# Designing a small binder against a bacterial N-acetyltransferase

The surface at stake here is a patchwork. Greasy and aromatic side chains sit side by side with acids and arginines, spread over helices, strands and the loops between them. It belongs to [ribosomal protein bS18]-alanine N-acetyltransferase from Flexilinea flocculi, an enzyme that acetylates the N-terminal alanine of a ribosomal protein. The binder is a single chain of 70 residues that covers this patch with a helix, a strand and its C-terminal loop.

The structures and binding effects described here were all computed; none was measured in a laboratory.

Target sequence: MIPEDISEVFRIDAQTAALYWPESSYHFETERNDASRCWVAVNENGSILGFLILWLIVDEIHVANFAVHPEYQNQGIGTALLIHGLINAWEEGARVSFLEVRASNLSAIHIYQKLGYEPVGIRKNYYQDNHEDAIMMNLESEAYTKIYNQQE

Starting binder: MDRVEELLAQVADRVDPLDLAEAARLARKLLAHPRELGKRPKIVLIAGIIEVEVDGELIAINPGYRPPAR

In silico complex, binder last:
Amino acid sequence: MIPEDISEVFRIDAQTAALYWPESSYHFETERNDASRCWVAVNENGSILGFLILWLIVDEIHVANFAVHPEYQNQGIGTALLIHGLINAWEEGARVSFLEVRASNLSAIHIYQKLGYEPVGIRKNYYQDNHEDAIMMNLESEAYTKIYNQQE
Amino acid sequence: MDRVEELLAQVADRVDPLDLAEAARLARKLLAHPRELGKRPKIVLIAGIIEVEVDGELIAINPGYRPPAR
Repeated sequence: MIPEDISEVFRIDAQTAALYWPESSYHFETERNDASRCWVAVNENGSILGFLILWLIVDEIHVANFAVHPEYQNQGIGTALLIHGLINAWEEGARVSFLEVRASNLSAIHIYQKLGYEPVGIRKNYYQDNHEDAIMMNLESEAYTKIYNQQE
Repeated sequence: MDRVEELLAQVADRVDPLDLAEAARLARKLLAHPRELGKRPKIVLIAGIIEVEVDGELIAINPGYRPPAR
């Protein structure tokens, strides 16, 4: 992700989330946070199909934000983008991954479970818009290693 | 006094206790893992964000940050 991508990334976030990041947050993560690993999926025309914001802290990779444009959902783009981010983070020393997801977001939970993330807890009333619970999910080192070893 | 606890106390009334605990855990992990011999990481709180400088790199931990709605 480069600064020129941010306006499109922001529009995808605002279209797909009830609670979305300010545009300035994307500038901060891309330009100032050295923990940040910011990816975009692009098509042959250069249009942004989705984005992924990861935070690498020692051996931990946290999924901070993740979305696919509504017109391109359910085409494997989200899975491919997440795998790409996880593989690159592995090469920088990541060995475990953590995230929170809305309990109602079954499609995202399905993607995470298919990759080997497992639910490990619940944060009750975590989302401030509707007081929805967050499901805490972890990708443990064994499952993460399997993703890296299966790349081609 | 633990420096991490000192900094997080400044935002404790605005941040969920579980988010404070996670921010503390991450900050302590960074502080305990020095990368260059003889250099000490620096930790500060600026505008509600914990910033840890390690080996010329700036790592930001935002205790008030909410996960995406996804």

In the starting model, the binder's second helix ran along the target's Ile57, Val58, Asp59, Glu60 and His62, with Asp19 and Leu18 near the target's Arg123. Its third strand lay beside the target's Asn33, Asp34 and Ala35. The C-terminal loop reached the target's Trp21, Asn65 and Arg102, and its last residue, Arg70, formed a salt bridge with the target's Asp13.

Each step below changed the current lead, meaning the best-ranked design up to that point. A mutated design replaced the lead only if it ranked higher.

## Step 1: Tyr65→Phe

Binder Tyr65, in the C-terminal loop, packed against the target's Trp21 and Trp55 and hydrogen-bonded to Trp21. Phenylalanine keeps the aromatic ring but loses the hydroxyl group.

The mutation is predicted to be neutral, so the starting design stayed the current lead. Phe65 had no steady contact with the target in the new model. The likely inference is that this design did not depend much on Tyr65's contacts.

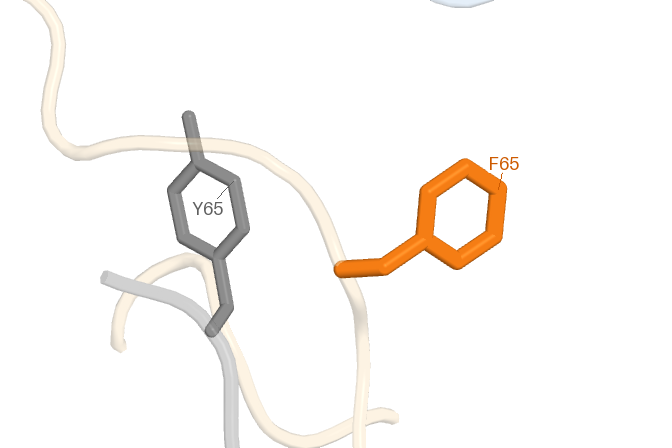
Tyr65→Phe, with the old side chain in gray and the new one in orange; target residues are blue in these close-ups, but none is near enough to be drawn here. Here and below, any dashes link polar atoms that lie close in one sampled model; the text goes by what most predictions agree on, which may be fewer bonds.

## Step 2: Leu26→Tyr

Binder Leu26, in the second helix, packed on the target's Ile57 and His62. Tyrosine is larger and carries a polar hydroxyl group.

By the score, the tyrosine variant is inferior, and the lead was unchanged. The model did not settle on a reliable placement, so its new contacts cannot be described. Tyrosine's extra size may have been hard to fit in a spot that leucine filled.

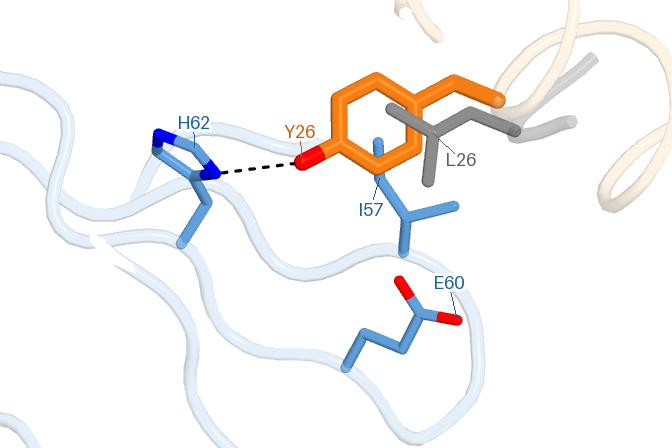
Leu26→Tyr beside the target's Ile57, Glu60 and His62.

## Step 3: Pro34→Leu

Binder Pro34 sat in the second helix without any steady contact with the target.

The leucine variant is much more likely to bind, by the model, and it became the current lead. Leu34 did not touch the target either; the one new contact was elsewhere, where binder Arg70 now packed on the target's Thr16. Since proline fits poorly within helices and leucine fits well, the gain may have come from a steadier binder rather than from a new contact.

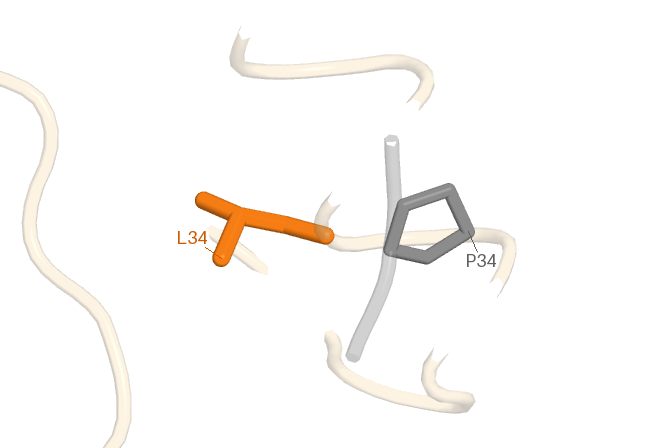
Pro34→Leu in the second helix, with no target residue near enough to be drawn.

## Step 4: Leu30→Ala

Binder Leu30, also in the second helix, made only light contact with the target's Ile57 and Val58. Alanine removes most of its greasy side chain.

This mutation is predicted to be strongly deleterious, and the lead with Leu34 was kept. No dependable pose came out of the model. The loss of hydrophobic bulk facing Ile57 and Val58 is a plausible cause, even though the original contact looked slight.

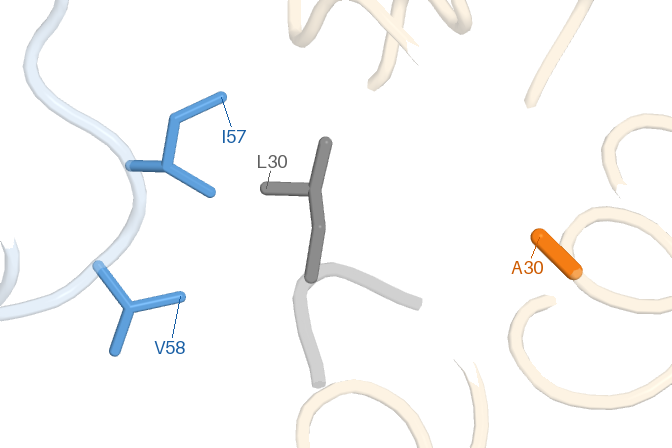
Leu30→Ala, laid onto the earlier design's pose, near the target's Ile57 and Val58.

## Step 5: Ile59→Thr

Binder Ile59, in the third strand, packed on the target's Ala35. Threonine is smaller and more polar.

The threonine variant is far less likely to bind, by the model, so Ile59 remained in the lead. Its predicted placement was too uncertain to read contacts from. Losing some hydrophobic surface beside Ala35 may have contributed.

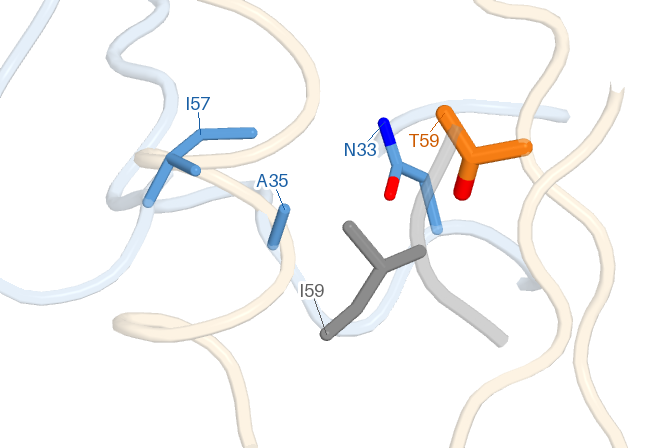
Ile59→Thr, laid onto the earlier design's pose, near the target's Asn33, Ala35 and Ile57.

## Step 6: Asp16→Met, Glu22→Leu, Leu26→Ala and Leu58→Lys

Four binder residues changed together. Asp16, in a loop, had no steady target contact. Glu22 sat near the target's Glu60, a pairing of like charges. Leu26 packed on the target's Ile57 and His62, and Leu58, in the third strand, used its backbone to hydrogen-bond with the target's Asp34.

The combination is much inferior by the score, and none of it was carried forward. With no trustworthy pose, the new contacts are unknown. Shrinking Leu26 removed hydrophobic surface and may have hurt, but the four effects cannot be separated.

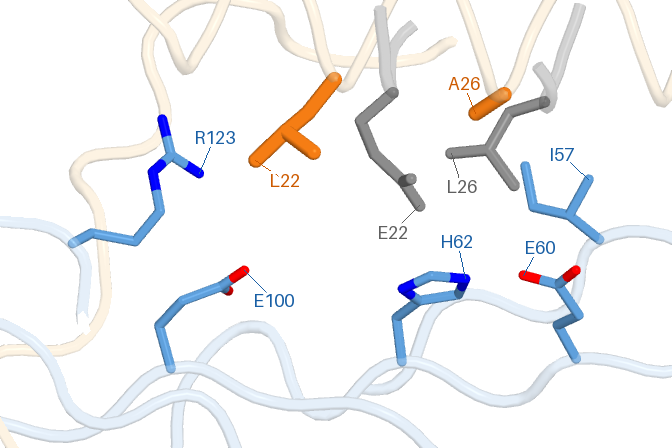
Glu22→Leu and Leu26→Ala, laid onto the earlier design's pose, near the target's Ile57, Glu60, His62, Glu100 and Arg123.

## Step 7: Leu18→Glu

Binder Leu18, in the second helix, packed on the target's Arg123. Glutamate replaces a greasy side chain with a negatively charged one.

The mutation is predicted to be neutral, and the lead kept Leu18. Glu18 still packed on Arg123 and added a salt bridge with it, while binder Arg70 gained packing on the target's Ala67. Opposite charges suit each other, but the contacts do not explain why these additions brought no net gain.

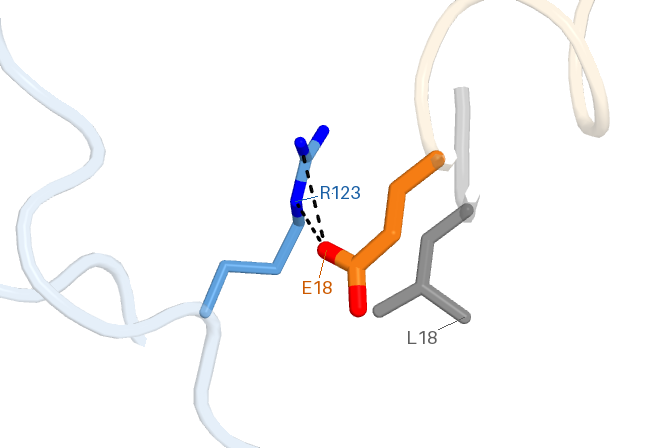
Leu18→Glu facing the target's Arg123.

## Step 8: Ile59→Leu

The lead still had Ile59 packed on the target's Ala35. Leucine is just as greasy and the same size, but it branches at a different point.

Despite the similarity, the leucine variant is predicted to be highly deleterious, and it was not kept. Leu59 packed on the target's Asp34 as well as Ala35, while binder Glu57 lost its packing on Asp34. Side-chain shape may matter here, since hydrophobic character was preserved.

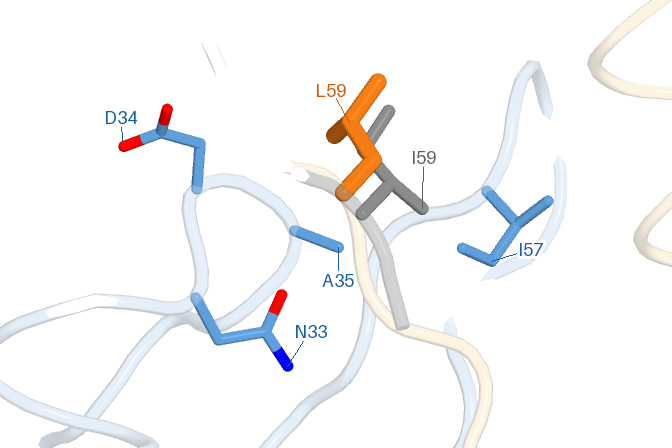
Ile59→Leu near the target's Asn33, Asp34, Ala35 and Ile57.

## Step 9: Lys29→Leu, Glu57→Lys, Pro67→Phe and Ala69→His

Binder Lys29, in the second helix, packed on the target's Val58 and Glu60 and formed salt bridges with Asp59 and Glu60. Glu57, in the third strand, packed on the target's Asp34. In the C-terminal loop, Pro67 grazed the target's Trp21 and Ala69 packed on its Val63.

Together, the four mutations make a design far less likely to bind, by the model, and the lead stood. The new arrangement could not be placed with confidence. Leucine at position 29 cannot pair with the two acids, which may be part of the reason, but this combination does not isolate it.

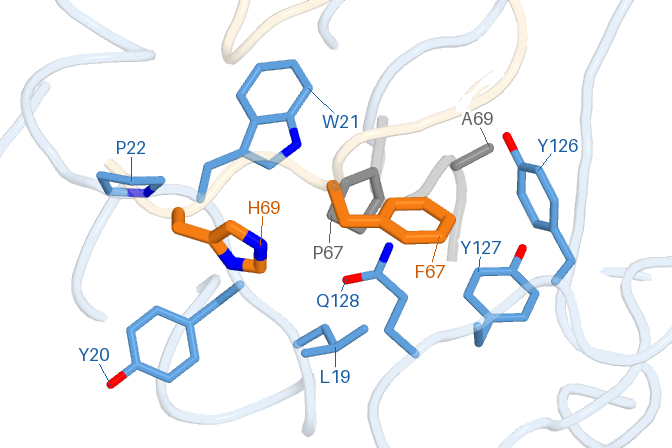
Pro67→Phe and Ala69→His, laid onto the earlier design's pose, near the target's Leu19, Tyr20, Trp21, Pro22, Tyr126, Tyr127 and Gln128.

## Step 10: Ile59→Leu, Tyr65→Asp, Pro67→Gln and Arg70→Gln

Binder Ile59 packed on the target's Ala35, while Tyr65 lightly touched Leu19 and Tyr126, and Pro67 grazed Trp21. Arg70 was far busier: it formed a salt bridge with the target's Asp13, hydrogen-bonded to Thr16 and to the backbone of Phe66, packed on Thr16 and Ala17, and shared a backbone-to-backbone hydrogen bond with Arg102.

The set is much inferior by the score, leaving the lead as it was. Again, the pose was too unsure to list new contacts. Ile59→Leu had already ranked far lower alone in the same lead, so it may explain much of the drop; the shares of the other three remain unknown.

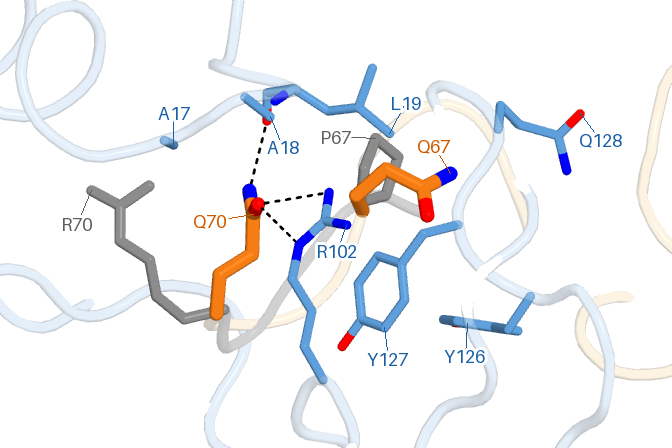
Pro67→Gln and Arg70→Gln near the target's Ala17, Ala18, Leu19, Arg102, Tyr126, Tyr127 and Gln128.

## Step 11: Asp19→Ser

Binder Asp19, in the second helix, formed a salt bridge with the target's Arg123. Serine is polar but uncharged.

The serine variant is predicted to be severely deleterious, so Asp19 was retained. Ser19 only skimmed the target's Phe28, and the whole pose shifted. Binder Arg70 gained a hydrogen bond to the target's Asn65 but lost its packing on Thr16, and binder Glu22 was no longer close to the target's Glu60. The missing negative charge opposite Arg123 is the likeliest cause.

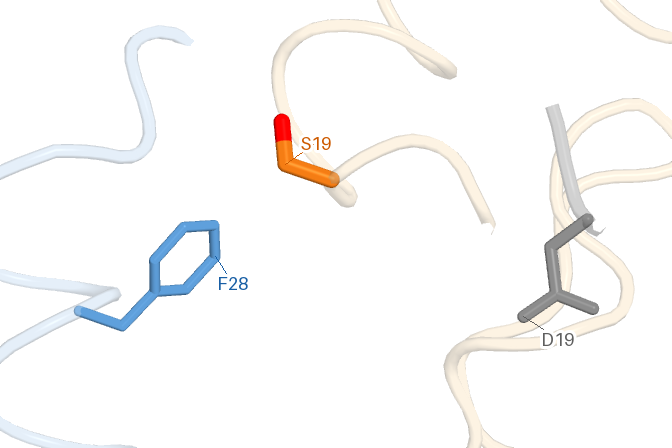
Asp19→Ser, with the old binder laid onto the new pose, near the target's Phe28.

## Step 12: Lys29→Leu

This mutation, part of the group in step 9, was now made alone. Binder Lys29 packed on the target's Val58 and Glu60 and formed salt bridges with Asp59 and Glu60.

On its own, the change still leaves the design far less likely to bind, by the model, and the lead kept its lysine. No firm pose emerged. Leucine can offer grease but no positive charge, which probably matters beside two acids.

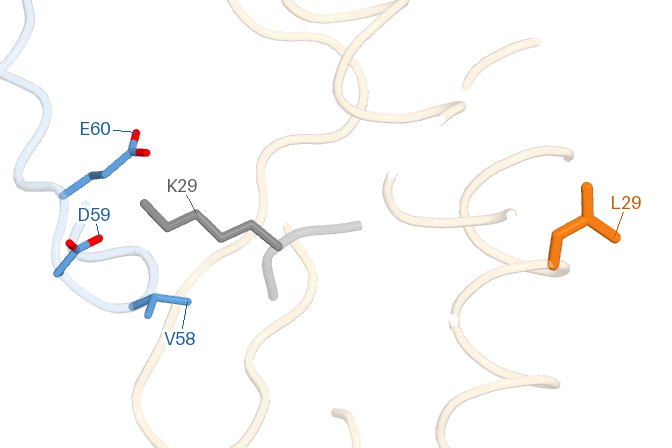
Lys29→Leu, laid onto the earlier design's pose, near the target's Val58, Asp59 and Glu60.

## Step 13: Leu30→Trp

Binder Leu30 lightly touched the target's Ile57 and Val58. Tryptophan is much larger and aromatic.

By the score, the tryptophan variant is greatly inferior, and it was set aside. Trp30 packed on the target's Ala35 and Ile57, and binder Ile49 gained packing on Phe28. In exchange, binder Glu57 lost its packing on Asp34, and Arg70 lost its backbone hydrogen bond with Arg102. The added bulk may have disturbed contacts elsewhere.

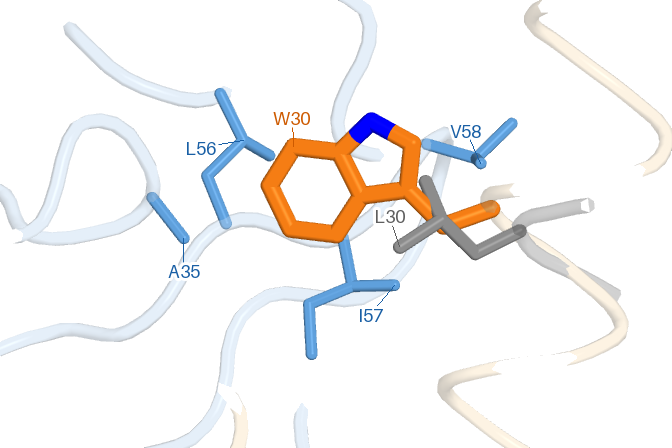
Leu30→Trp near the target's Ala35, Leu56, Ile57 and Val58.

## Step 14: Val44→Arg, Ile50→Leu, Ile59→Thr and Asn62→Arg

Of these four binder residues, only Ile59 had a steady target contact, packing on Ala35. Val44 and Ile50 lay in the first and second strands, and Asn62 in a loop.

The combination is predicted to be beneficial, and all four mutations entered the current lead. Thr59 kept its packing on Ala35. Arg62 packed on the target's Phe28 and Trp55 and formed a salt bridge with Glu29, while Arg44 and Leu50 still made no steady contact. Arg62's new charge pairing is a plausible source of the gain, though the group does not prove it. Nor do the contacts show why Thr59, so costly alone, was tolerated here.

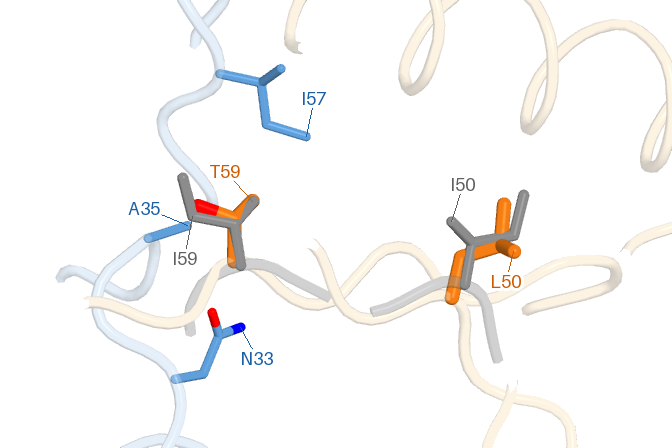
Ile50→Leu and Ile59→Thr near the target's Asn33, Ala35 and Ile57.

## Step 15: Leu18→Glu

The mutation from step 7 was now made in the new lead, where binder Leu18 again packed on the target's Arg123.

This time the glutamate variant is superior by the score, and it became the current lead. Glu18 packed on Arg123 and formed a salt bridge with it. In the C-terminal loop, binder Ala69 gained a backbone-to-backbone hydrogen bond with the target's Ala18 and packing on Asp129, and the backbone of Arg70 gained a hydrogen bond to Arg102. The added charge suits Arg123, but why it helped only in this version of the binder is unclear.

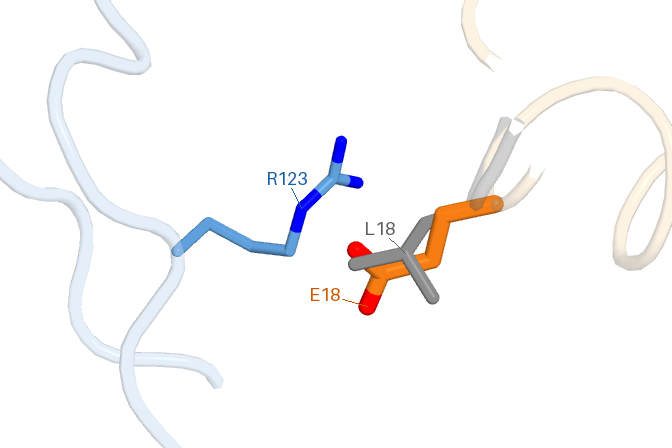
Leu18→Glu facing the target's Arg123 in the updated lead.

## Step 16: Val11→Ile

Binder Val11, in the first helix, had no steady contact with the target. Isoleucine is slightly larger and equally greasy.

The mutation is predicted to be neutral, and the lead kept Val11. Ile11 did not reach the target either, which fits the absence of any clear effect.

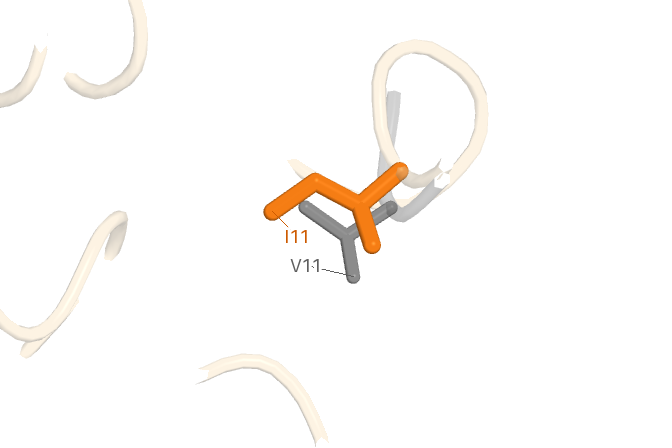
Val11→Ile in the first helix, with no target residue near enough to be drawn.

## The final design

The best design overall was the lead from step 15. It combined Leu18→Glu, Pro34→Leu, Val44→Arg, Ile50→Leu, Ile59→Thr and Asn62→Arg, and it ranked far above the starting design in the predictions.

Final binder: MDRVEELLAQVADRVDPEDLAEAARLARKLLAHLRELGKRPKIRLIAGILEVEVDGELTAIRPGYRPPAR

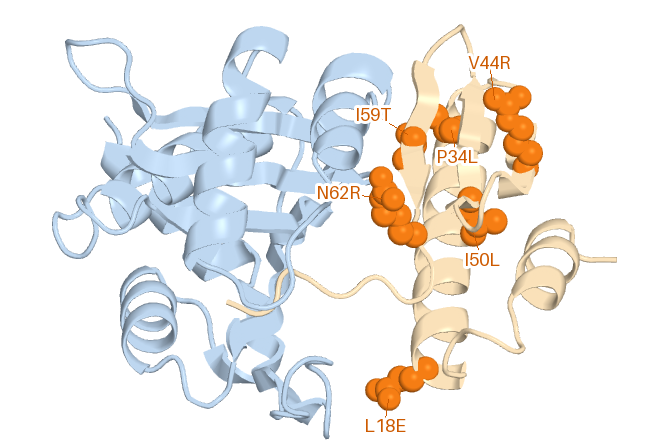
The whole final complex, with the target in pale blue, the binder in pale orange and the side chains that differ from the start as orange spheres.

## What this target wants from a binder

The predictions favor a second helix that matches the target's charges. Near the target's Arg123, they favor an acid at binder position 19, where serine ranked far lower. A second acid at position 18 was neutral in one background and helpful in another. Opposite the target's Asp59 and Glu60, position 29 calls for a positive charge; leucine there was strongly unfavorable.

Between those charges, the helix needs greasy side chains of moderate size. Leucine at position 30 outranked both the smaller alanine and the larger tryptophan by a wide margin, and leucine at position 26 outranked tyrosine. Position 34 touched nothing on the target, yet leucine was much better than proline, a reminder that the binder's own fold counts too.

Position 59, beside the target's Ala35, is sensitive to context. Isoleucine was far better than leucine or threonine when each was tried alone, but threonine was accepted alongside three other changes. In that same group, arginine at position 62 gained a salt bridge with the target's Glu29, a promising contact whose separate value is untested.

In the C-terminal loop, Arg70 made many modelled contacts, including a salt bridge with the target's Asp13. Keeping it seems prudent, though it was changed only as part of a group. Tyr65 was replaceable by phenylalanine in the starting design. What the predictions most clearly advise against is removing the charges at positions 19 and 29, or making the side chain at position 30 much smaller or larger.